# Nanobody variants against an ECF sigma factor

The target is an RNA polymerase sigma-70 factor of the ECF subfamily, from Micromonosporaceae.

Target sequence: MSPPVRDRDRGTLEPVPATGASATGASAVAGFDEFYAANFDSLTLQLCAYTGDLAFAQDLVQDAFCRALPRWQTISMYDNPTAWVRRVAWNLAKNRFRQVRRAFAAAARMRPATVDAPTADRVDLVRALAKVPARARRVFILYHIADLSIADIAVQEQAAENTVKSWLRRARLVLAEELAEKWTEDDGAGSR

Starting nanobody, numbered sequentially along the chain: EVQLVESGGRLVRTGGSLRLSCAASGFTFSKWNMGWFRQAPGKEREVVAAIGPGGFETWHADFVKGRFTISRDNAKNTVYLQMNSLKPEDTAVYYCAALGLSRRGSFKVYWGQGTQVTVSS

Here is the predicted structure of the unmutated complex.
Amino acid sequence: MSPPVRDRDRGTLEPVPATGASATGASAVAGFDEFYAANFDSLTLQLCAYTGDLAFAQDLVQDAFCRALPRWQTISMYDNPTAWVRRVAWNLAKNRFRQVRRAFAAAARMRPATVDAPTADRVDLVRALAKVPARARRVFILYHIADLSIADIAVQEQAAENTVKSWLRRARLVLAEELAEKWTEDDGAGSR
Amino acid sequence: EVQLVESGGRLVRTGGSLRLSCAASGFTFSKWNMGWFRQAPGKEREVVAAIGPGGFETWHADFVKGRFTISRDNAKNTVYLQMNSLKPEDTAVYYCAALGLSRRGSFKVYWGQGTQVTVSS
């Protein structure tokens, strides 16, 4: 009865056949399951020859199929759907190791040349973070520890960039207060 | 408890060769990325080389390319750094590190204690 457009109900006529999102087109869905079963081991072996690690290769190939599923209506019409999945899996492998190199470079910068003289106790930081409101705490960790940009955090938190900046400011104010209070308690003999 | 223990650092002459080893325990070594870092006196720590879990993806910093080779033996839970054509500039403490990277891009790093390499003129 309702117009056929956005409805998943079978009572509608769809102008585009073989959509996996709304139609009960068992052949389209079963086509993906059969495609997956037929190709997973072969693609994993190919990726394993590249990565040298079977479990890692399986994870990459699984991720590539997960990306194919919402696009299956389109991909199944390609001359070689397996090549599409293979290309995605190879790109994921290359991107992953590039991310590893960047993470190692970032980790090197986190260990200063004067390691023997840190400015703050990591235990004290963890306690101070517990006093920060949950959303602002998460944003602070993402920005300062995970090294995400404000723009990346805004996308991940589904918030405006100015809102992310406001949460960072809030977290910094709470941390400054908590760390100053901790310093005063530790120095209760009046050396300050 | 995760442990990374470097060994093999010593005094060598310019042009010499040296192989560093890092024995790992307390985690599933074959699933982790491994790397070598170095820190010379008065300088910042820098990444020397990195290797993926299977040992096929490798990267070397330009300042060591062609001279140093990272490798791993997953059966022995060990990562290596073969250092050839050593120069006095290679004098540093060398650190082994293990890196886990999440799908969201966050990471966790475990560090070794370091092993001293000294290259004399």

Nothing here has been assayed: the structures and all effects on binding are computed predictions.

## Gly54 to Ser

The first mutant changes Gly54 to Ser in CDR2, and the prediction is a probably neutral change. The glycine only brushes target Thr51 and Gly52, whereas the serine rests against target Tyr50 and hydrogen-bonds to its backbone. The binder shifts, bringing its Arg103 onto target Asp59 and taking its Phe56 off target Ala49. These gains and losses may cancel, and the starting design remains the baseline.

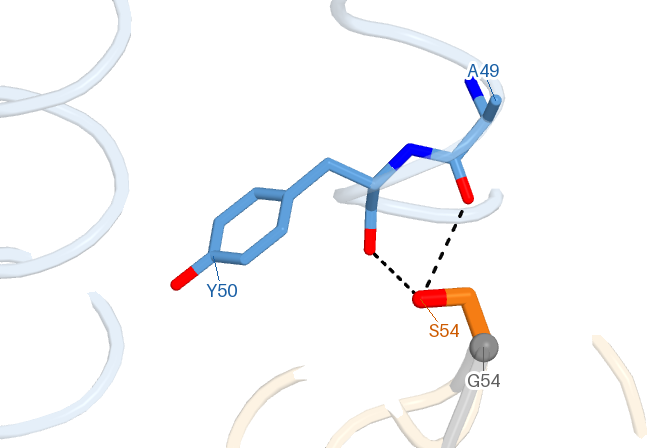
Gly54 to Ser near target Ala49 and Tyr50, with the old binder overlaid on the new pose, the old residue gray, the new one orange and target residues blue. Throughout, dashed lines are the polar contacts of just the one model drawn; the text follows the consensus of the predictions, so the two can differ.

## Gly35 to Ile and Arg103 to His

The predicted affinity conferred by Gly35 to Ile with Arg103 to His trails that of the baseline. Gly35, in CDR1, lies just within reach of target Phe104, while Arg103, in CDR3, grazes target Asp59 and Arg96. The mutant cannot be placed reliably on the target, so its contacts are unknown. Crowding near Phe104 or loss of the arginine's charge could be responsible. Neither mutation is kept.

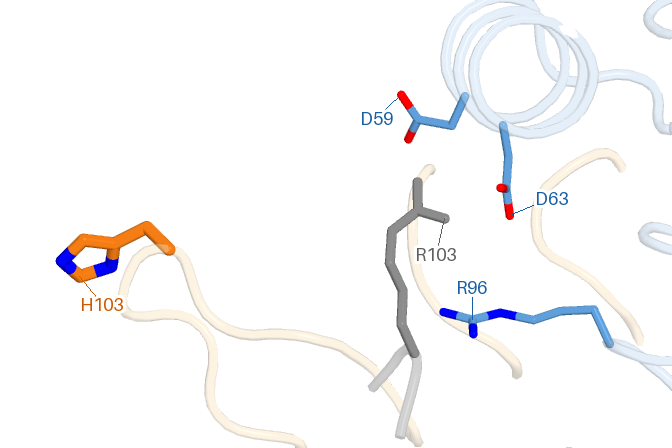
Arg103 to His, overlaid on the earlier pose, with target Asp59, Asp63 and Arg96.

## Gly52 to Arg and Arg104 to Gly

Compared with the baseline, the binder carrying Gly52 to Arg and Arg104 to Gly shows a loss of predicted affinity. Binder Gly52, in CDR2, makes glancing contact with target Phe97, and Arg104, in CDR3, has no steady partner. No trustworthy complex emerges for the mutant. A charged group may be unwelcome beside that aromatic ring, but the two effects are not separated, and the baseline stands.

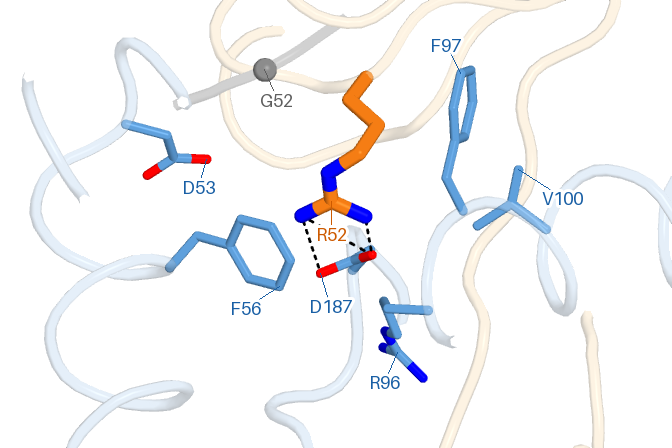
Gly52 to Arg, with target residues including Phe56, Arg96, Phe97 and Val100.

## Gly100 to Tyr and Arg104 to Gly

Should Gly100 to Tyr and Arg104 to Gly be adopted, the target is expected to be held more tightly. Neither CDR3 position had a lasting contact before. Now the binder resettles, with Tyr100 lying against target Asp147 and Gly104 just reaching target His144.

The tyrosine adds contact surface, and removing the arginine may let the loop sit more comfortably, though neither can be credited alone. Both enter the baseline.

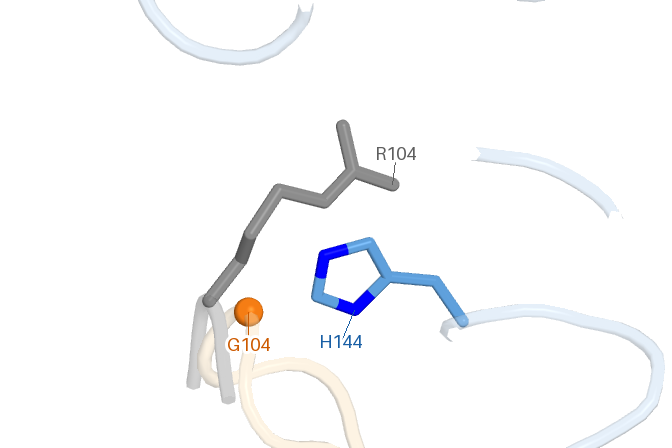
Arg104 to Gly beside target His144, with the old binder overlaid on the new pose.

## Gly35 to Lys

Changing Gly35 to Lys gives what is probably a far worse binder in the model. The glycine's light contact with target Phe104 gives way to a complex too uncertain to interpret. In the baseline, binder Asn33, Phe37, Val47, Ala50 and Leu99 gather around that ring, so the absence of a side chain at 35 probably leaves it room. Lysine would put both bulk and charge into this largely nonpolar pocket. Gly35 stays.

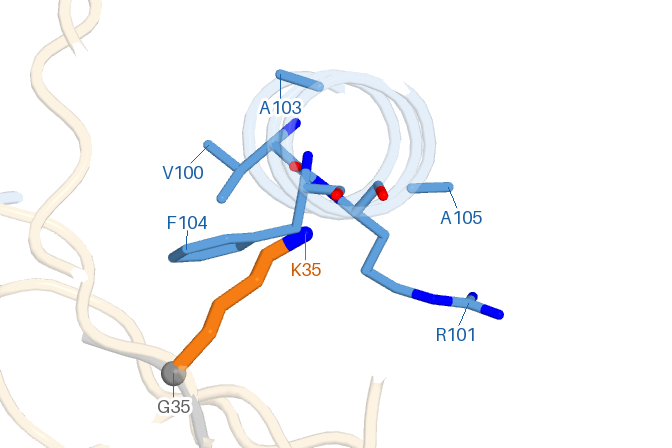
Gly35 to Lys, overlaid on the earlier pose, with target Phe104 and neighbors including Val100 and Ala105.

## Glu57 to Met and Ser102 to Arg

The computed affinity conferred by Glu57 to Met with Ser102 to Arg exceeds that of the baseline. In CDR2, Glu57 hydrogen-bonds to target Tyr50 and leans on that residue and Phe97. Methionine gives up the bond and lies along target Ala93, Lys94 and Phe97. In CDR3, Ser102 skims target His144, whereas the arginine rests on target Asp147.

The binder also moves. Its Arg45 and Val47 meet target Ala108 and Ala105 respectively, and its Gly54 forms a backbone-to-backbone hydrogen bond with target Thr51. Meanwhile, binder Pro53, Tyr100 and Phe107 lose their respective packing against target Thr51, Asp147 and Met110. A flexible nonpolar chain plausibly suits the surface around Phe97 better than a carboxylate, but the mutations arrive together, and both are carried forward.

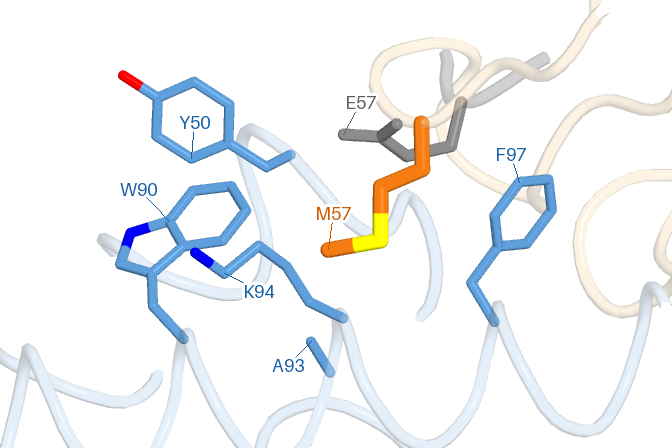
Glu57 to Met among target Tyr50, Trp90, Ala93, Lys94 and Phe97.

## Gly35 to Glu and Met57 to Val

Relative to the baseline, the binder carrying Gly35 to Glu and Met57 to Val shows a large loss of modelled affinity. There is no dependable structure of this complex. Glutamate would bring a charge next to target Phe104, and valine may be too short to follow methionine along target Ala93, Lys94 and Phe97. The lysine result makes position 35 a suspect without clearing the valine, and both mutations are dropped.

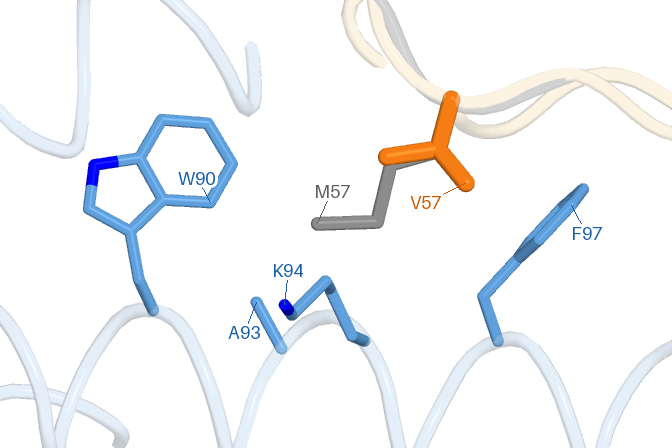
Met57 to Val, overlaid on the earlier pose, with target Trp90, Ala93, Lys94 and Phe97.

## Ile51 to Trp and Gly105 to Asn

With Ile51 to Trp and Gly105 to Asn, the target is predicted to be held much more weakly. Ile51, in CDR2, grazes target Phe97, and the tryptophan does no more than graze target Val100 and Phe104. Binder position 105, in CDR3, has no stable contact in either form.

As the binder repositions, its Phe37 picks up target Ala107 and its Pro53 picks up target Phe56 and Arg96. However, binder Val47 leaves target Ala105, Met57 leaves target Ala93, and Gly54 loses its bond to target Thr51. The damage therefore looks indirect, perhaps from the bulky indole displacing CDR2. The baseline is unchanged.

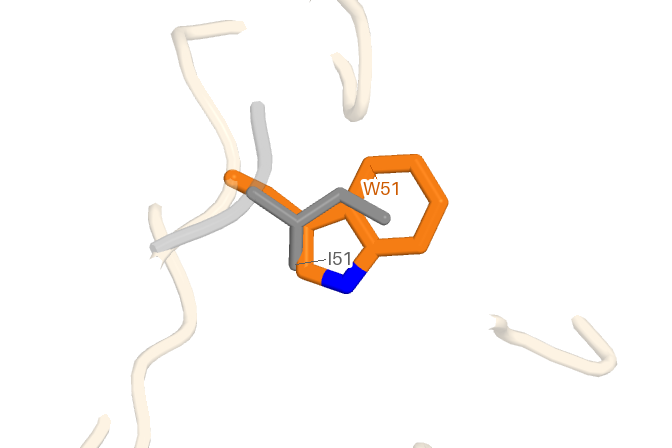
Ile51 to Trp, with the old binder overlaid on the new pose and no target residue near enough to draw.

## Gly52 to Met

Changing Gly52 to Met yields, by prediction, probably a better binder. Where the glycine hardly reached target Phe97, methionine lies against both that ring and target Phe56. Nearby, the binder's own Phe56 and Met57 gain contact with target Thr51, and its Trp59 meets target Phe97, although the backbone bond from Gly54 to target Thr51 goes.

A pliable, uncharged chain appears to fill a gap against the two rings. That would also fit the poorer result of the mutant containing arginine here, which has length but carries a charge. Met52 joins the baseline.

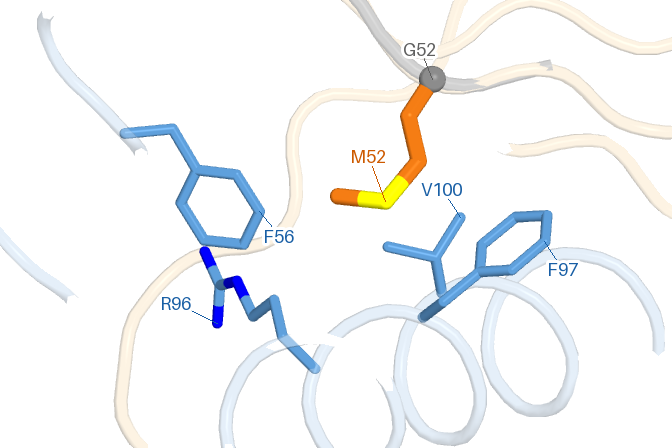
Gly52 to Met with target Phe56, Arg96, Phe97 and Val100, the old binder overlaid on the new pose.

## Gly54 to Ser and Met57 to Phe

The predicted affinity conferred by Gly54 to Ser with Met57 to Phe falls far below that of the baseline. Ser54 again replaces faint contacts with packing on target Tyr50 and a hydrogen bond to its backbone. Phe57 keeps target Ala93 and Phe97 but exchanges Tyr50 and Thr51 for Trp90 and Lys94. Binder Phe56 loses target Gly52, while Arg102 gains a salt bridge to target Asp116.

Since the serine was neutral in an earlier background, the rigid ring at 57 may be the poorer fit, though the pair could also interfere with each other. Neither is retained.

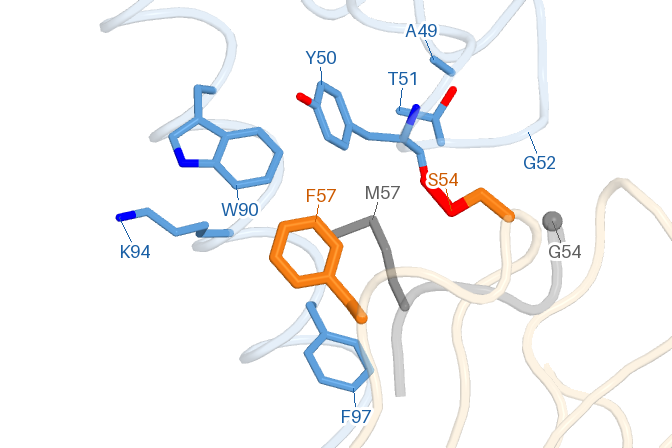
Met57 to Phe and Gly54 to Ser, with target residues including Tyr50, Thr51, Trp90, Lys94 and Phe97.

## Met34 to Asn and Ser106 to Thr

Against the baseline, the binder carrying Met34 to Asn and Ser106 to Thr shows essentially no change in computed affinity. Either residue at 34, in CDR1, only skims target Phe104, and neither residue at 106, in CDR3, engages the target steadily. The binder shifts without making or breaking other contacts, and the mutations are left behind.

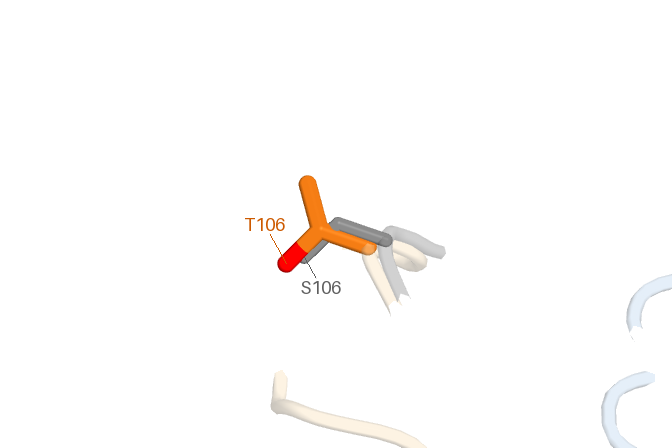
Ser106 to Thr, with the old binder overlaid on the new pose and no target residue close enough to show.

## Met52 to Val

Should Met52 to Val be adopted, the target is expected to be held far more weakly. Valine still touches target Phe97 but no longer reaches target Phe56. The binder moves, its own Phe56 losing target Thr51 and Gly52, and its Met57 losing Thr51 too.

A new contact from binder Phe37 to target Ala107 and a backbone hydrogen bond from Arg102 to target Arg96 evidently do not compensate. Position 52 seems to need reach as well as nonpolar character, so methionine stays.

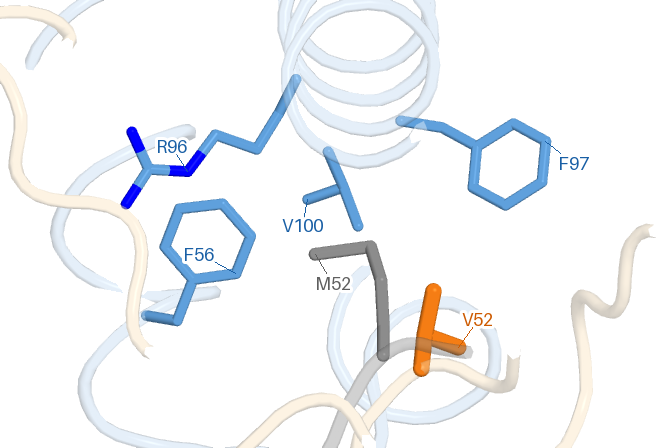
Met52 to Val beside target Phe56, Arg96, Phe97 and Val100.

## Phe56 to Ile

Changing binder Phe56 to Ile is modelled as probably neutral. The ring spans target Ala49, Tyr50, Thr51 and Gly52, and isoleucine covers the same stretch except for Ala49. Binder Phe107 also parts from target Met110. Nonpolar bulk appears to be enough at this CDR2 position, even without a ring, but the baseline keeps phenylalanine.

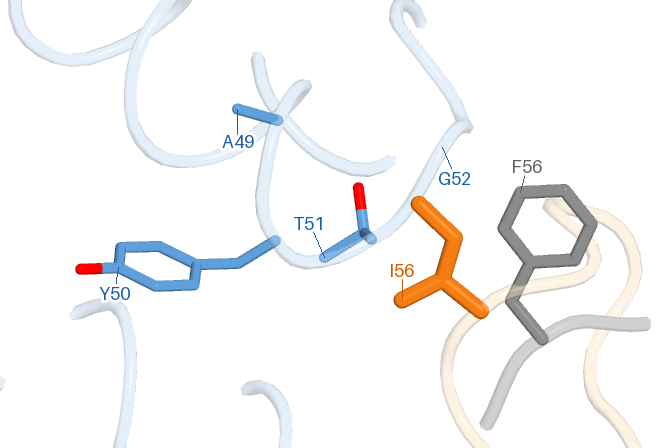
Binder Phe56 to Ile with target Ala49, Tyr50, Thr51 and Gly52.

## Lys108 to Phe and Val109 to Ile

The predicted affinity conferred by Lys108 to Phe with Val109 to Ile roughly equals that of the baseline. Neither lysine nor phenylalanine at this end of CDR3 finds a steady partner, and Ile109 touches target Ala107 more lightly than the valine does. A shift brings binder Ala50 against target Phe97, perhaps offsetting that loosening. Neither mutation is taken forward.

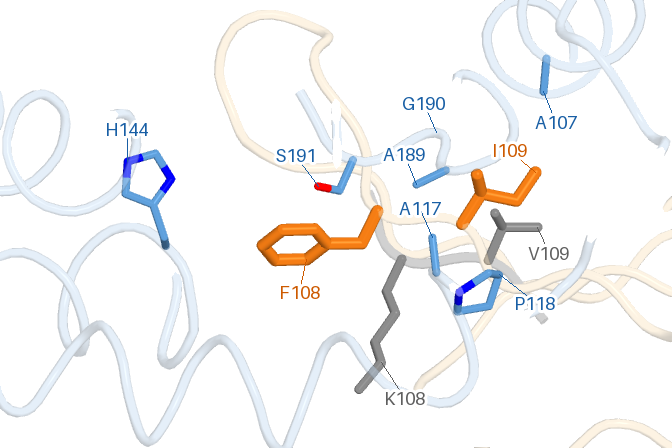
Val109 to Ile and Lys108 to Phe, with target residues including Ala107, Pro118 and His144.

## Arg102 to Thr

Compared with the baseline, the binder carrying Arg102 to Thr shows no appreciable change in predicted affinity. In this background the arginine only brushes target Arg96, while threonine makes a backbone hydrogen bond to it. A long, positive side chain thus seems dispensable here, hinting that Met57 mattered more when the two were introduced together. Arg102 nevertheless remains.

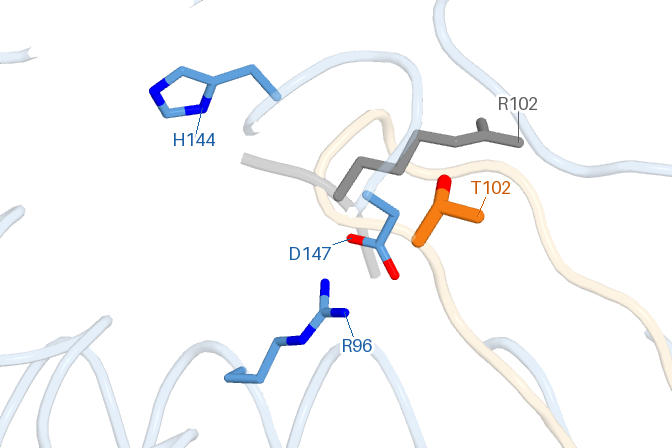
Arg102 to Thr with target Arg96, His144 and Asp147.

## Gly35 to Tyr and Val109 to Ile

If Gly35 to Tyr and Val109 to Ile are adopted, the target is predicted to be held much more weakly. In the baseline these positions adjoin target Phe104 and Ala107 respectively, but the mutant has no reliable placement. Ile109 was tolerated in another pair, so the likelier cause is tyrosine taking the space that Phe104 needs. Both mutations are set aside.

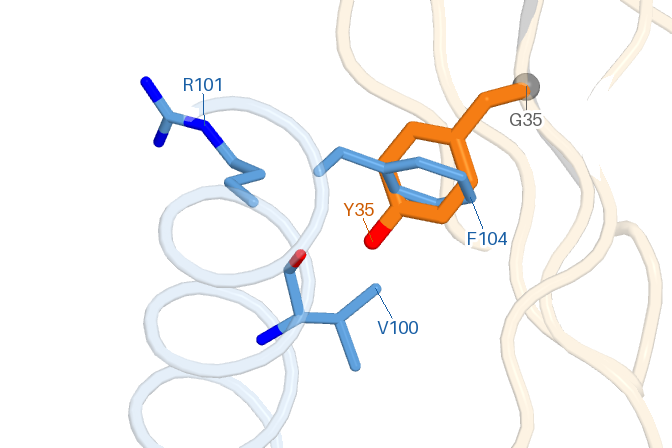
Gly35 to Tyr, overlaid on the earlier pose, with target Val100, Arg101 and Phe104.

## The best design and what the target wants

The best design combines Gly52 to Met, Glu57 to Met, Gly100 to Tyr, Ser102 to Arg and Arg104 to Gly. It is predicted to bind far better than the starting nanobody, and its interface is modelled with confidence.

Final sequence: EVQLVESGGRLVRTGGSLRLSCAASGFTFSKWNMGWFRQAPGKEREVVAAIMPGGFMTWHADFVKGRFTISRDNAKNTVYLQMNSLKPEDTAVYYCAALYLRRGGSFKVYWGQGTQVTVSS

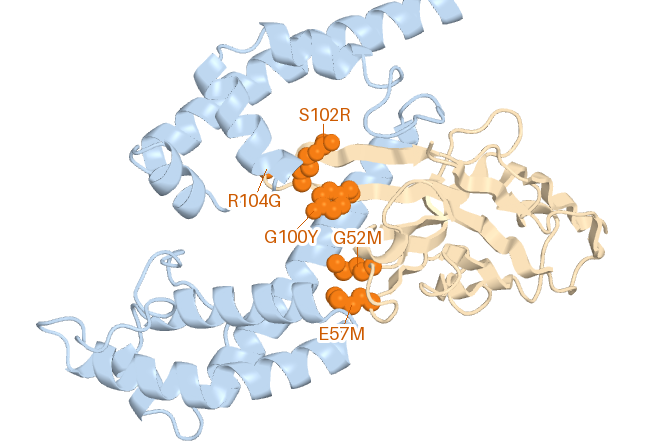
The whole final complex, with the target pale blue, the binder pale orange and side chains that differ from the start as orange spheres.

The predictions favor a largely nonpolar surface against the target helix running from Ala93 to Ala108. Binder Asn33, Phe37, Val47, Ala50 and Leu99 surround target Phe104, while binder Phe107, Val109 and Trp111 cover target Ala107. Leu101 adds packing and a backbone hydrogen bond at target Arg96. Glycine is favored at binder position 35: every mutant with Ile, Lys, Glu or Tyr there fares worse, although only lysine is tested alone.

In CDR2, the predictions favor long, flexible, uncharged side chains, with Met52 bridging target Phe56 and Phe97, and Met57 spanning target Tyr50, Thr51, Ala93 and Phe97. Binder Trp59 backs them up against target Phe97 and Arg101, and binder position 56 accepts either Phe or Ile. CDR3 supplies a polar edge, where Tyr100 hydrogen-bonds to target Asp147, and Arg103 forms a salt bridge with that aspartate and bonds to the target backbone there and at Leu148. Binder positions 34, 102, 106, 108 and 109 tolerate the substitutions in the neutral mutants.

The predictions argue most clearly against filling the space at binder position 35 or shortening the side chain at 52. From paired mutations, and so less certainly, they also discourage a charge at 52, Val or Phe at 57, Trp at 51 and the loss of Arg103.